The target is the gamma-interferon-inducible lysosomal thiol reductase-like protein from Parasitengona.

Target sequence: MFISEEKVNISLYYETYCPFCRKFVTEQLYPTYVAVGEIMNIELVPYGNAQHREFKNGTIQFECQHGPSECVANMIHACVINLVKDMKLIMPFINCMESQEDPASSAKLCCEKVGIDYDRINRCQNSEQGQKFLLSEGIKTEKFQPPIPGVPFIVVNSYD

Starting minibinder sequence: MKKIILKIEDPSEGILKAYLENGDYVEFDLDSGAKIELYDFDPKNKKKIKKEITFKELIELIAK

Folding the sequences together gives this model.
Amino acid sequence: MFISEEKVNISLYYETYCPFCRKFVTEQLYPTYVAVGEIMNIELVPYGNAQHREFKNGTIQFECQHGPSECVANMIHACVINLVKDMKLIMPFINCMESQEDPASSAKLCCEKVGIDYDRINRCQNSEQGQKFLLSEGIKTEKFQPPIPGVPFIVVNSYD
Amino acid sequence: MKKIILKIEDPSEGILKAYLENGDYVEFDLDSGAKIELYDFDPKNKKKIKKEITFKELIELIAK
């Protein structure tokens, strides 16, 4: 019987097409969440080695290590994380997309599997709101000290 | 109060590594499963404990 009264804080800094990020999520993080999620506080930070540029008209352009599809999938993840807010839906969704052959094209399938409204997520990722969500993940990634040398990058704290 | 950072040590092999305050490390091989070398912090009997554990087992150890 588990009797610990403390939660473990886990932050995963990742990008959606990195093979090792995908392996960590699908083979370690999600199975652990299924088993002991009640003691886990999970923060998901999709951005990785991406870069961004803000234009005068307020639009934000992203460049992602694995190409434009990674930017799409990163933004979908950022939208789900920020709009759904329920880890009981977010974690199976993230796991579903990272398990598919092509993450970016699997968003509708994975939304339907876990009960997330795909049209809402798709509108977000095609919007200024989606850009702002992904930018916030990028700022979080870039502010981490010492600088993140690569992904996956996992921070585990036993206390808040 | 423990903080563990797992990061890629060798990108060609998918090895995550965390360095502890005493200079020891935890190593996690994404391709072949978890391998962790833990340091027993008994002040009278310091020794390394090498065992293979899962990420779940790591989380449970930290939560204690």

All structures and binding effects described here are computed, not measured.

## Variant 1: I59->K

The starting design is the first template. Its helix residue I59, which rests against target V8, I10 and T32, becomes lysine. On the matter of I59->K, predicted binding suffers.

The variant cannot be placed reliably on the target. A charged side chain is probably a poor fit for this largely hydrophobic patch, and I59 stays.

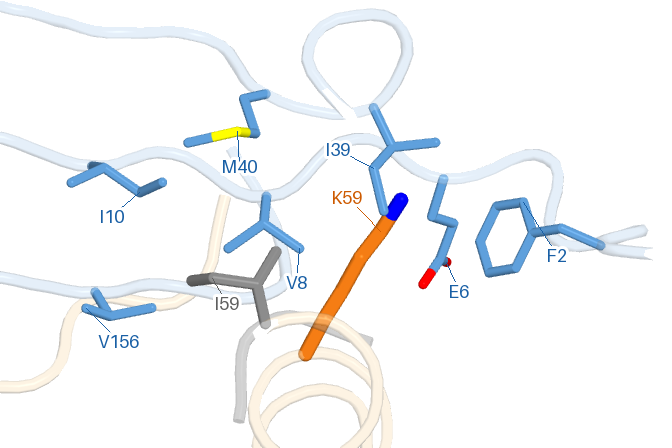
I59->K laid onto the template's pose near target V8, I10 and I39, with the old side chain gray, the new one orange and target residues blue. Here and below, any dashes link polar atoms that lie close in one sampled model; the text counts only contacts that most of the models share.

## Variant 2: F28->M

Binder F28, on the third strand, lies against target Q28. If F28->M is applied, binding is expected to go up sharply.

Methionine contacts target F24 instead, while binder K56 loses a backbone hydrogen bond to target T32. A flexible aliphatic chain may settle against the phenylalanine more easily than a rigid ring can. This variant becomes the template.

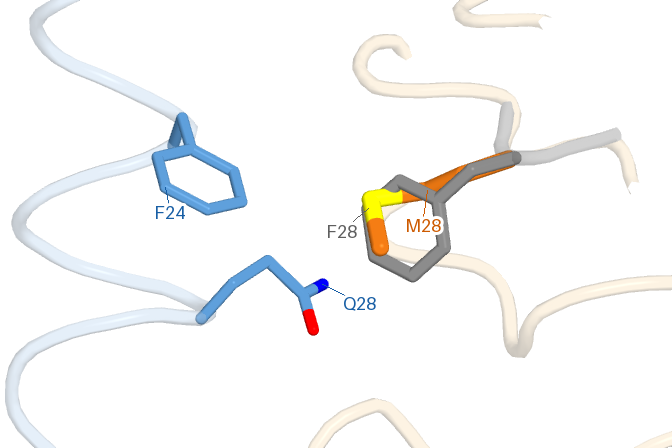
F28->M with target F24 and Q28.

## Variant 3: I59->M

Binder I59 sits against target V8, I10 and T32. Following I59->M, the binder is predicted to bind more weakly.

Methionine keeps target I10 but trades V8 and T32 for M40 and V156, and binder A34 gains a backbone hydrogen bond to target Q28. Since lysine also fares worse, the site seems to prefer isoleucine's compact, branched shape to a long chain. I59 is retained.

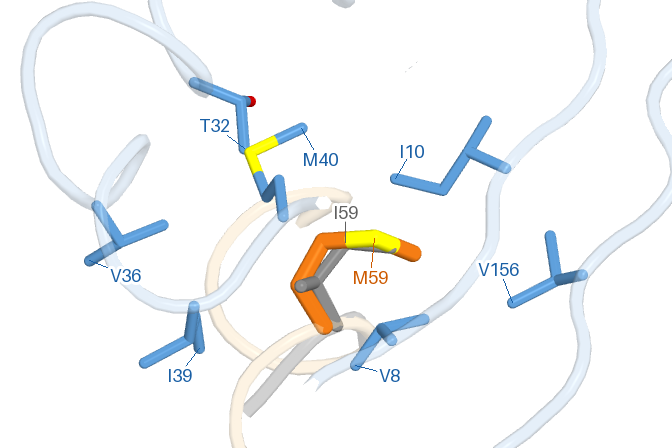
I59->M among target V8, I10, T32, M40 and V156.

## Variant 4: P11->T, M28->A, L30->A, L58->V

In the template, P11 grazes target F20, M28 contacts target F24, L30 contacts both rings, and L58 has no steady partner. With all four swaps made, the predicted outcome for binding is a steep decline.

No dependable pose emerges. The two alanines strip hydrophobic cover from the target's rings, a plausible cause, although no swap is isolated. None is kept.

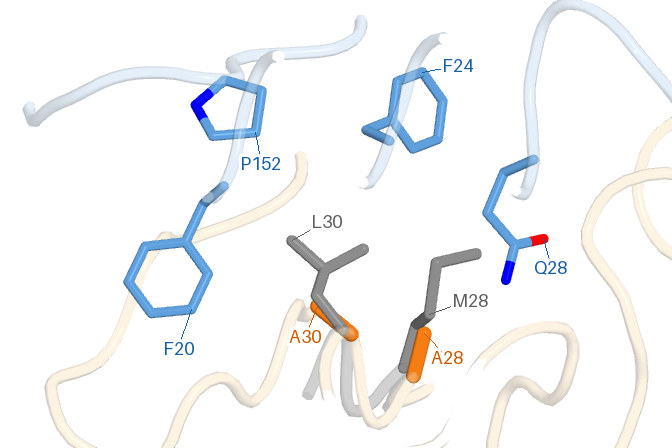
L30->A and M28->A near target F20, F24, Q28 and P152.

## Variant 5: I62->M

Binder I62, late in the helix, touches target V8, V156 and S158. I62->M gives what is likely a better binder than the template.

Methionine keeps target V8 and V156 and meets N157 in place of S158. Its flexibility may suit this spot by the end of the target's strand. The swap joins the template.

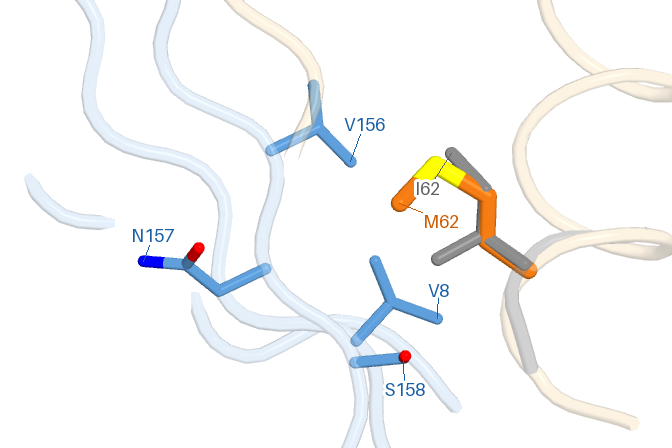
I62->M with target V8, V156, N157 and S158.

## Variant 6: L6->I

Binder L6, on the first strand, pairs with target I154 through a backbone hydrogen bond and also rests against it. With L6->I, modelled binding suffers badly.

Isoleucine keeps both interactions, so its own contacts do not explain the drop. Elsewhere, binder I5 loses target V155 and binder L30 loses target F24, which suggests that branching nearer the backbone disturbs the surrounding fit. L6 stays.

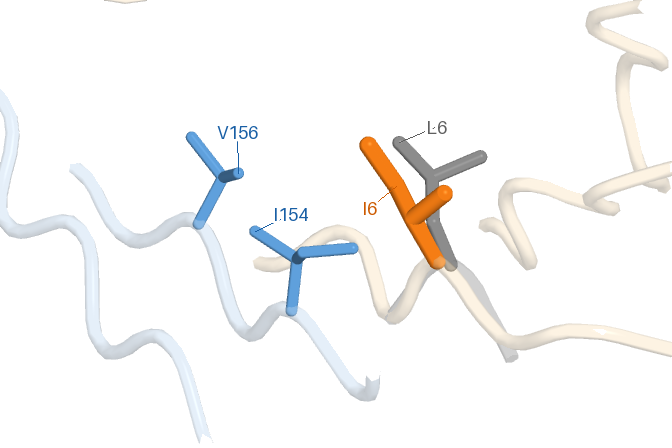
L6->I beside target I154 and V156.

## Variant 7: K3->E, I4->V, I8->P, D31->N

Binder K3 touches target N157, I4 pairs with the backbone of target V156, I8 contacts target P152, and D31 brushes target F20 and K23. If these four swaps are applied, binding is predicted to go up.

E3 adds a hydrogen bond to target N157, V4 preserves the pairing, and P8 lies against target G150 and V151. N31 remains peripheral, and binder A63 picks up target K7. The new bond or the proline's fit could help, but the credit cannot be divided. All four enter the template.

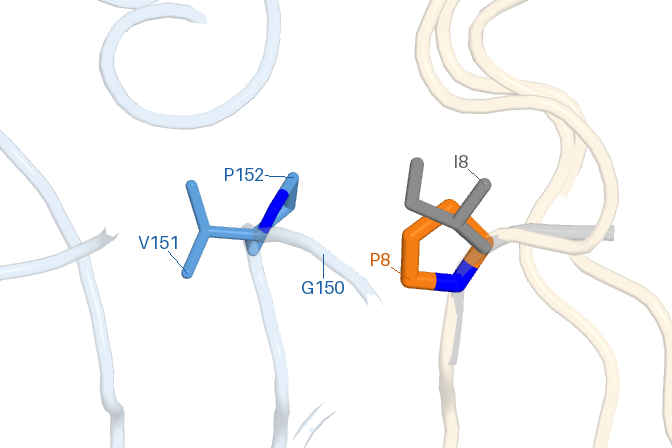
I8->P near target G150, V151 and P152.

## Variant 8: E13->I

Binder E13, in a loop, only skims target F20. Following E13->I, the binder is expected to bind about as strongly as before.

Isoleucine also only skims the ring, probably sitting too far out for its hydrophobicity to count. Binder M1 gains a backbone hydrogen bond to target S158, without evident benefit. The template keeps E13.

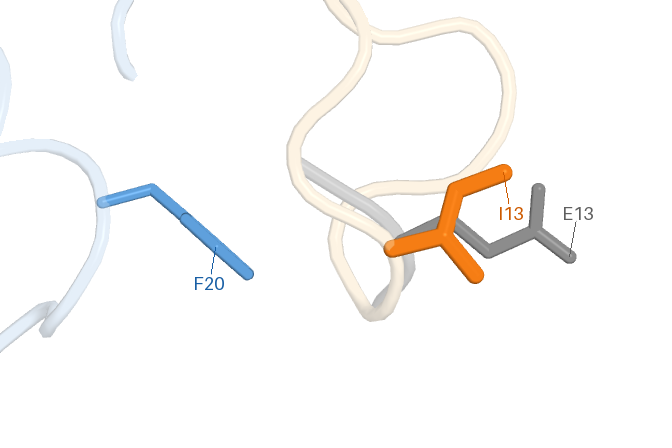
E13->I near target F20.

## Variant 9: L30->P

Binder loop residue L30 covers target F20 and F24. It is changed to proline, and the computed outcome for binding is a decline.

Proline leaves both rings and touches target K23, while contact with target Q28 passes from binder A34 to M28. The short, constrained residue probably cannot reach across the aromatic pair as leucine does. L30 stays.

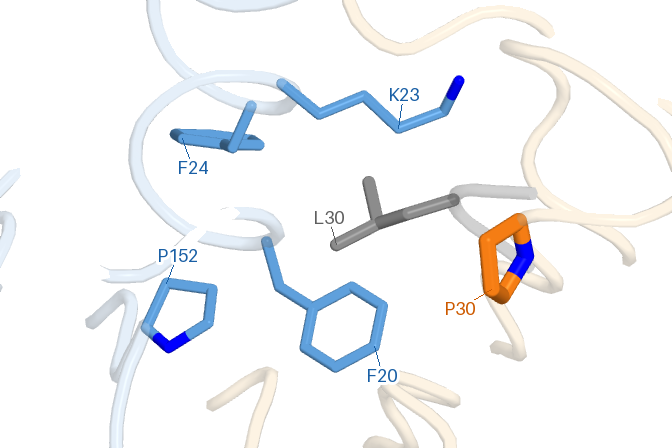
L30->P with target F20, K23, F24 and P152.

## Variant 10: K2->S

Binder K2 forms a backbone hydrogen bond with target S158. K2->S gives a binder likely on par with the template.

Serine keeps that bond, as one would expect of a main-chain interaction. Binder M62 gains target V8, while the binder's E3 loses its hydrogen bond to target N157, and its E60 and A63 lose target V36 and K7. These shifts seem to matter little overall, and K2 is retained.

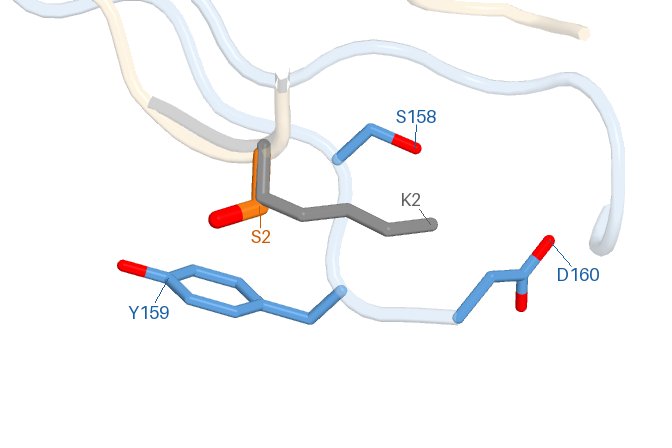
K2->S beside target S158, Y159 and D160.

## Variant 11: N31->K

Binder N31 makes only glancing contact with target F20 and K23. As for N31->K, predicted binding is essentially unaffected.

Lysine lies against target F20, presumably through its aliphatic stem, but this peripheral contact appears to add little. The template is unchanged.

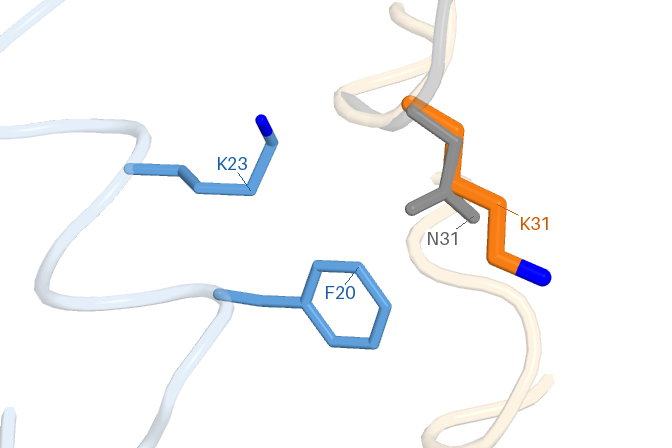
N31->K near target F20 and K23.

## Variant 12: K2->M, V4->G, L6->T, S12->M

Binder K2, V4 and L6 pair with the backbones of target S158, V156 and I154, respectively, and S12 grazes target F20. If all four swaps are applied, binding is expected to fall steeply.

The pose shifts and all three pairings disappear. M2 and T6 merely brush target E63 and Q65, G4 has no steady partner, and M12 skims target F20 and V151. Glycine's poor strand propensity and the loss of leucine may both contribute, but their effects cannot be separated. The variant is dropped.

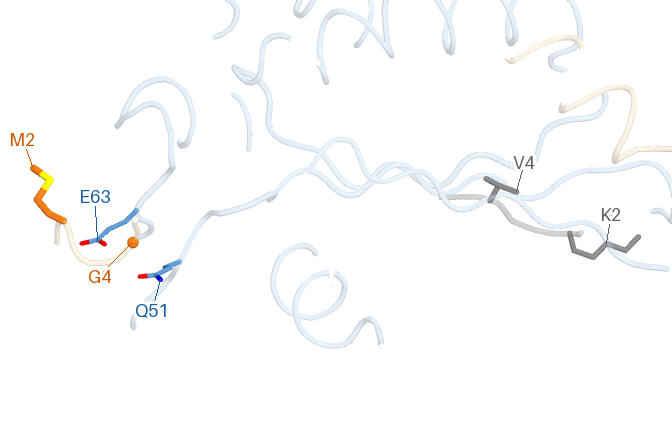
K2->M and V4->G near target Q51 and E63, with the old binder laid onto the new pose.

## Variant 13: K2->M, E3->D, I5->L, L30->I

Binder K2 pairs with target S158, E3 hydrogen-bonds to target N157, I5 contacts target F153 and V155, and L30 covers target F20 and F24. Following these swaps, the binder is predicted to bind far more weakly.

M2 and D3 lose the hydrogen bonds and keep only faint contacts. L5 adds target F144, and I30 trades target F24 for P152. A loosened strand end and reduced cover on F24 are both possible causes. None of the swaps is carried forward.

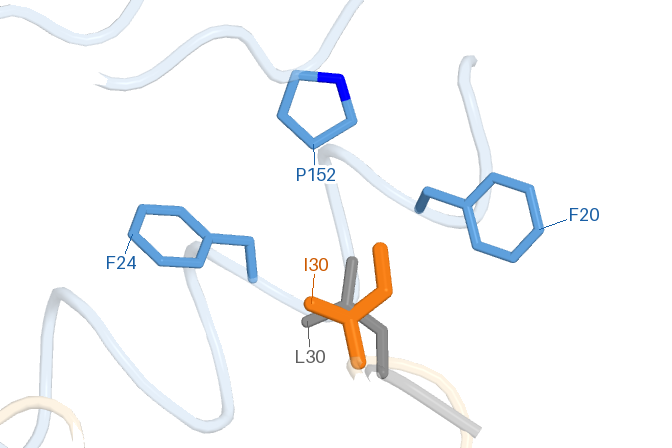
L30->I with target F20, F24 and P152.

## Variant 14: M28->L

Binder M28 rests against target F24. It becomes leucine, and the modelled outcome for binding is no real change.

Leucine touches target F24 and Q28, while binder G33 loses its backbone hydrogen bond to that glutamine. Both aliphatic residues reach F24, which may be their advantage over the original phenylalanine. M28 stays.

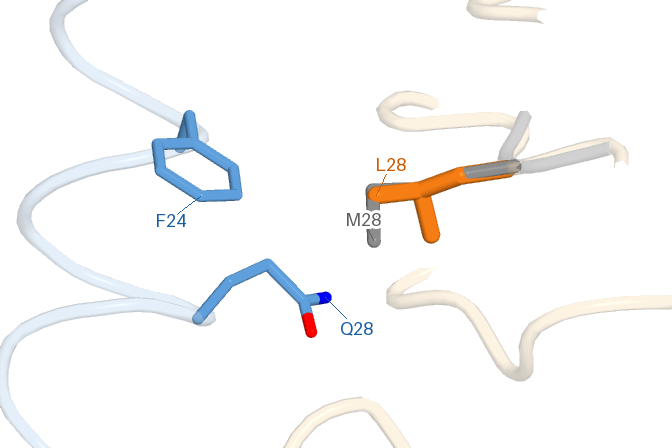
M28->L with target F24 and Q28.

## Variant 15: I5->E

Binder I5 lies across target F153 and V155. I5->E yields a binder predicted to be level with the template.

Glutamate keeps both contacts and adds target F144, while binder E3 moves its hydrogen bond from target N157 to Y159. The site may be open enough for glutamate's stem to make contact while its charge stays in water. I5 is retained.

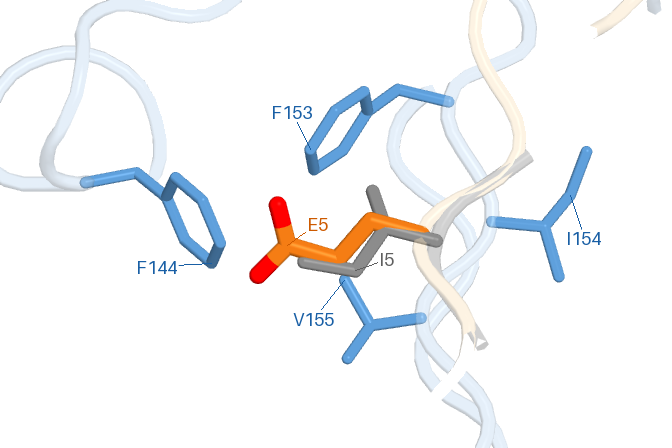
I5->E with target F144, F153, I154 and V155.

## Variant 16: E3->G

Binder E3 leans against target N157 and hydrogen-bonds to it. With E3->G, computed binding suffers.

Glycine only grazes target V156 and N157, and contacts reshuffle elsewhere, including loss of binder G33's bond to target Q28. Variant 10 loses the N157 hydrogen bond at no clear cost, so the missing side-chain contact or a floppier strand is the likelier explanation. E3 stays.

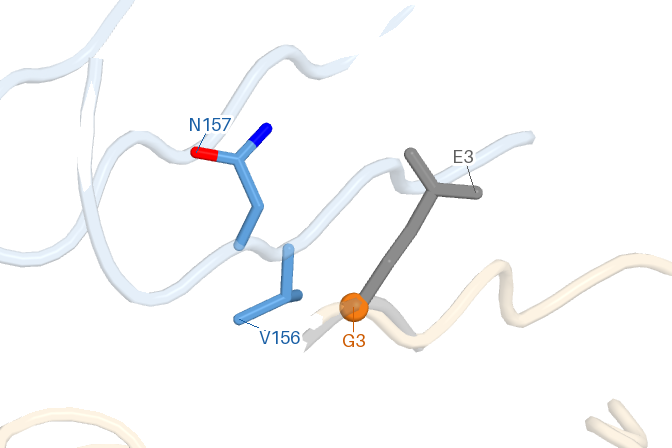
E3->G beside target V156 and N157.

## Variant 17: K2->V

Binder K2 pairs with the backbone of target S158. If K2->V is applied, binding is expected to stay flat.

Valine keeps the pairing and adds contact with target Y159, while binder E3 again loses its bond to target N157. As with serine, the backbone seems to matter more than the side chain. The template stands.

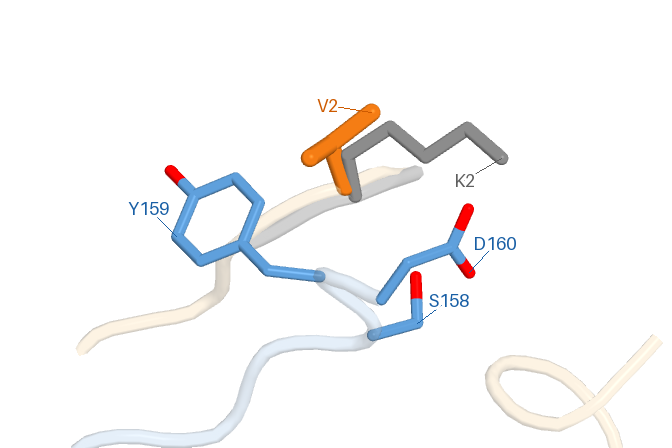
K2->V beside target S158, Y159 and D160.

## What the predictions favor

The best design is variant 7, carrying K3->E, I4->V, I8->P, F28->M, D31->N and I62->M. It is predicted to bind far better than the start, with a confidently modelled interface.

Final sequence: MKEVILKPEDPSEGILKAYLENGDYVEMDLNSGAKIELYDFDPKNKKKIKKEITFKELIELMAK

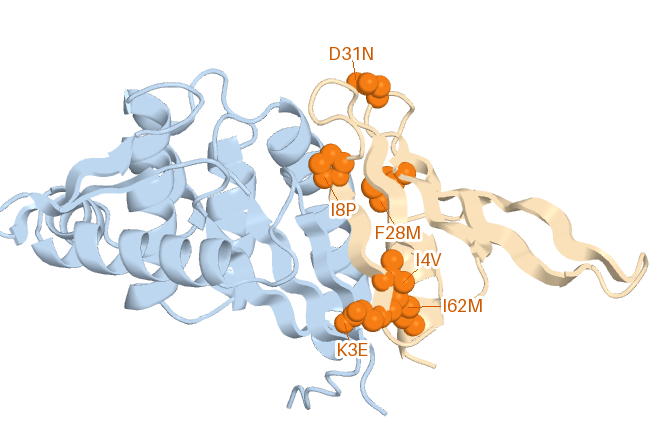
The whole final complex, with the target pale blue, the binder pale orange and side chains that differ from the start as orange spheres.

The predictions favor an intact strand pairing between binder positions 2, 4 and 6 and target S158, V156 and I154. Position 6 wants leucine, with even isoleucine costly, and position 3 does better with glutamate than glycine. E3, V4, P8 and N31 are supported only as a set.

Target F20 and F24 call for medium-sized aliphatic side chains: methionine or leucine at binder position 28, and leucine at 30. On the binder's helix, isoleucine at 59 suits the patch around target V8, I10 and T32, and methionine at 62 suits the spot by target V156. Binder F55 and K56 also contact the target's helical surface around T32 but are never varied.

Binder positions 2, 5, 13 and 31 tolerate the single swaps tried, with no predicted gain. The models argue against lysine or methionine at 59, phenylalanine at 28, proline at 30, and combinations that loosen the strand pairing or uncover the target's aromatic pair.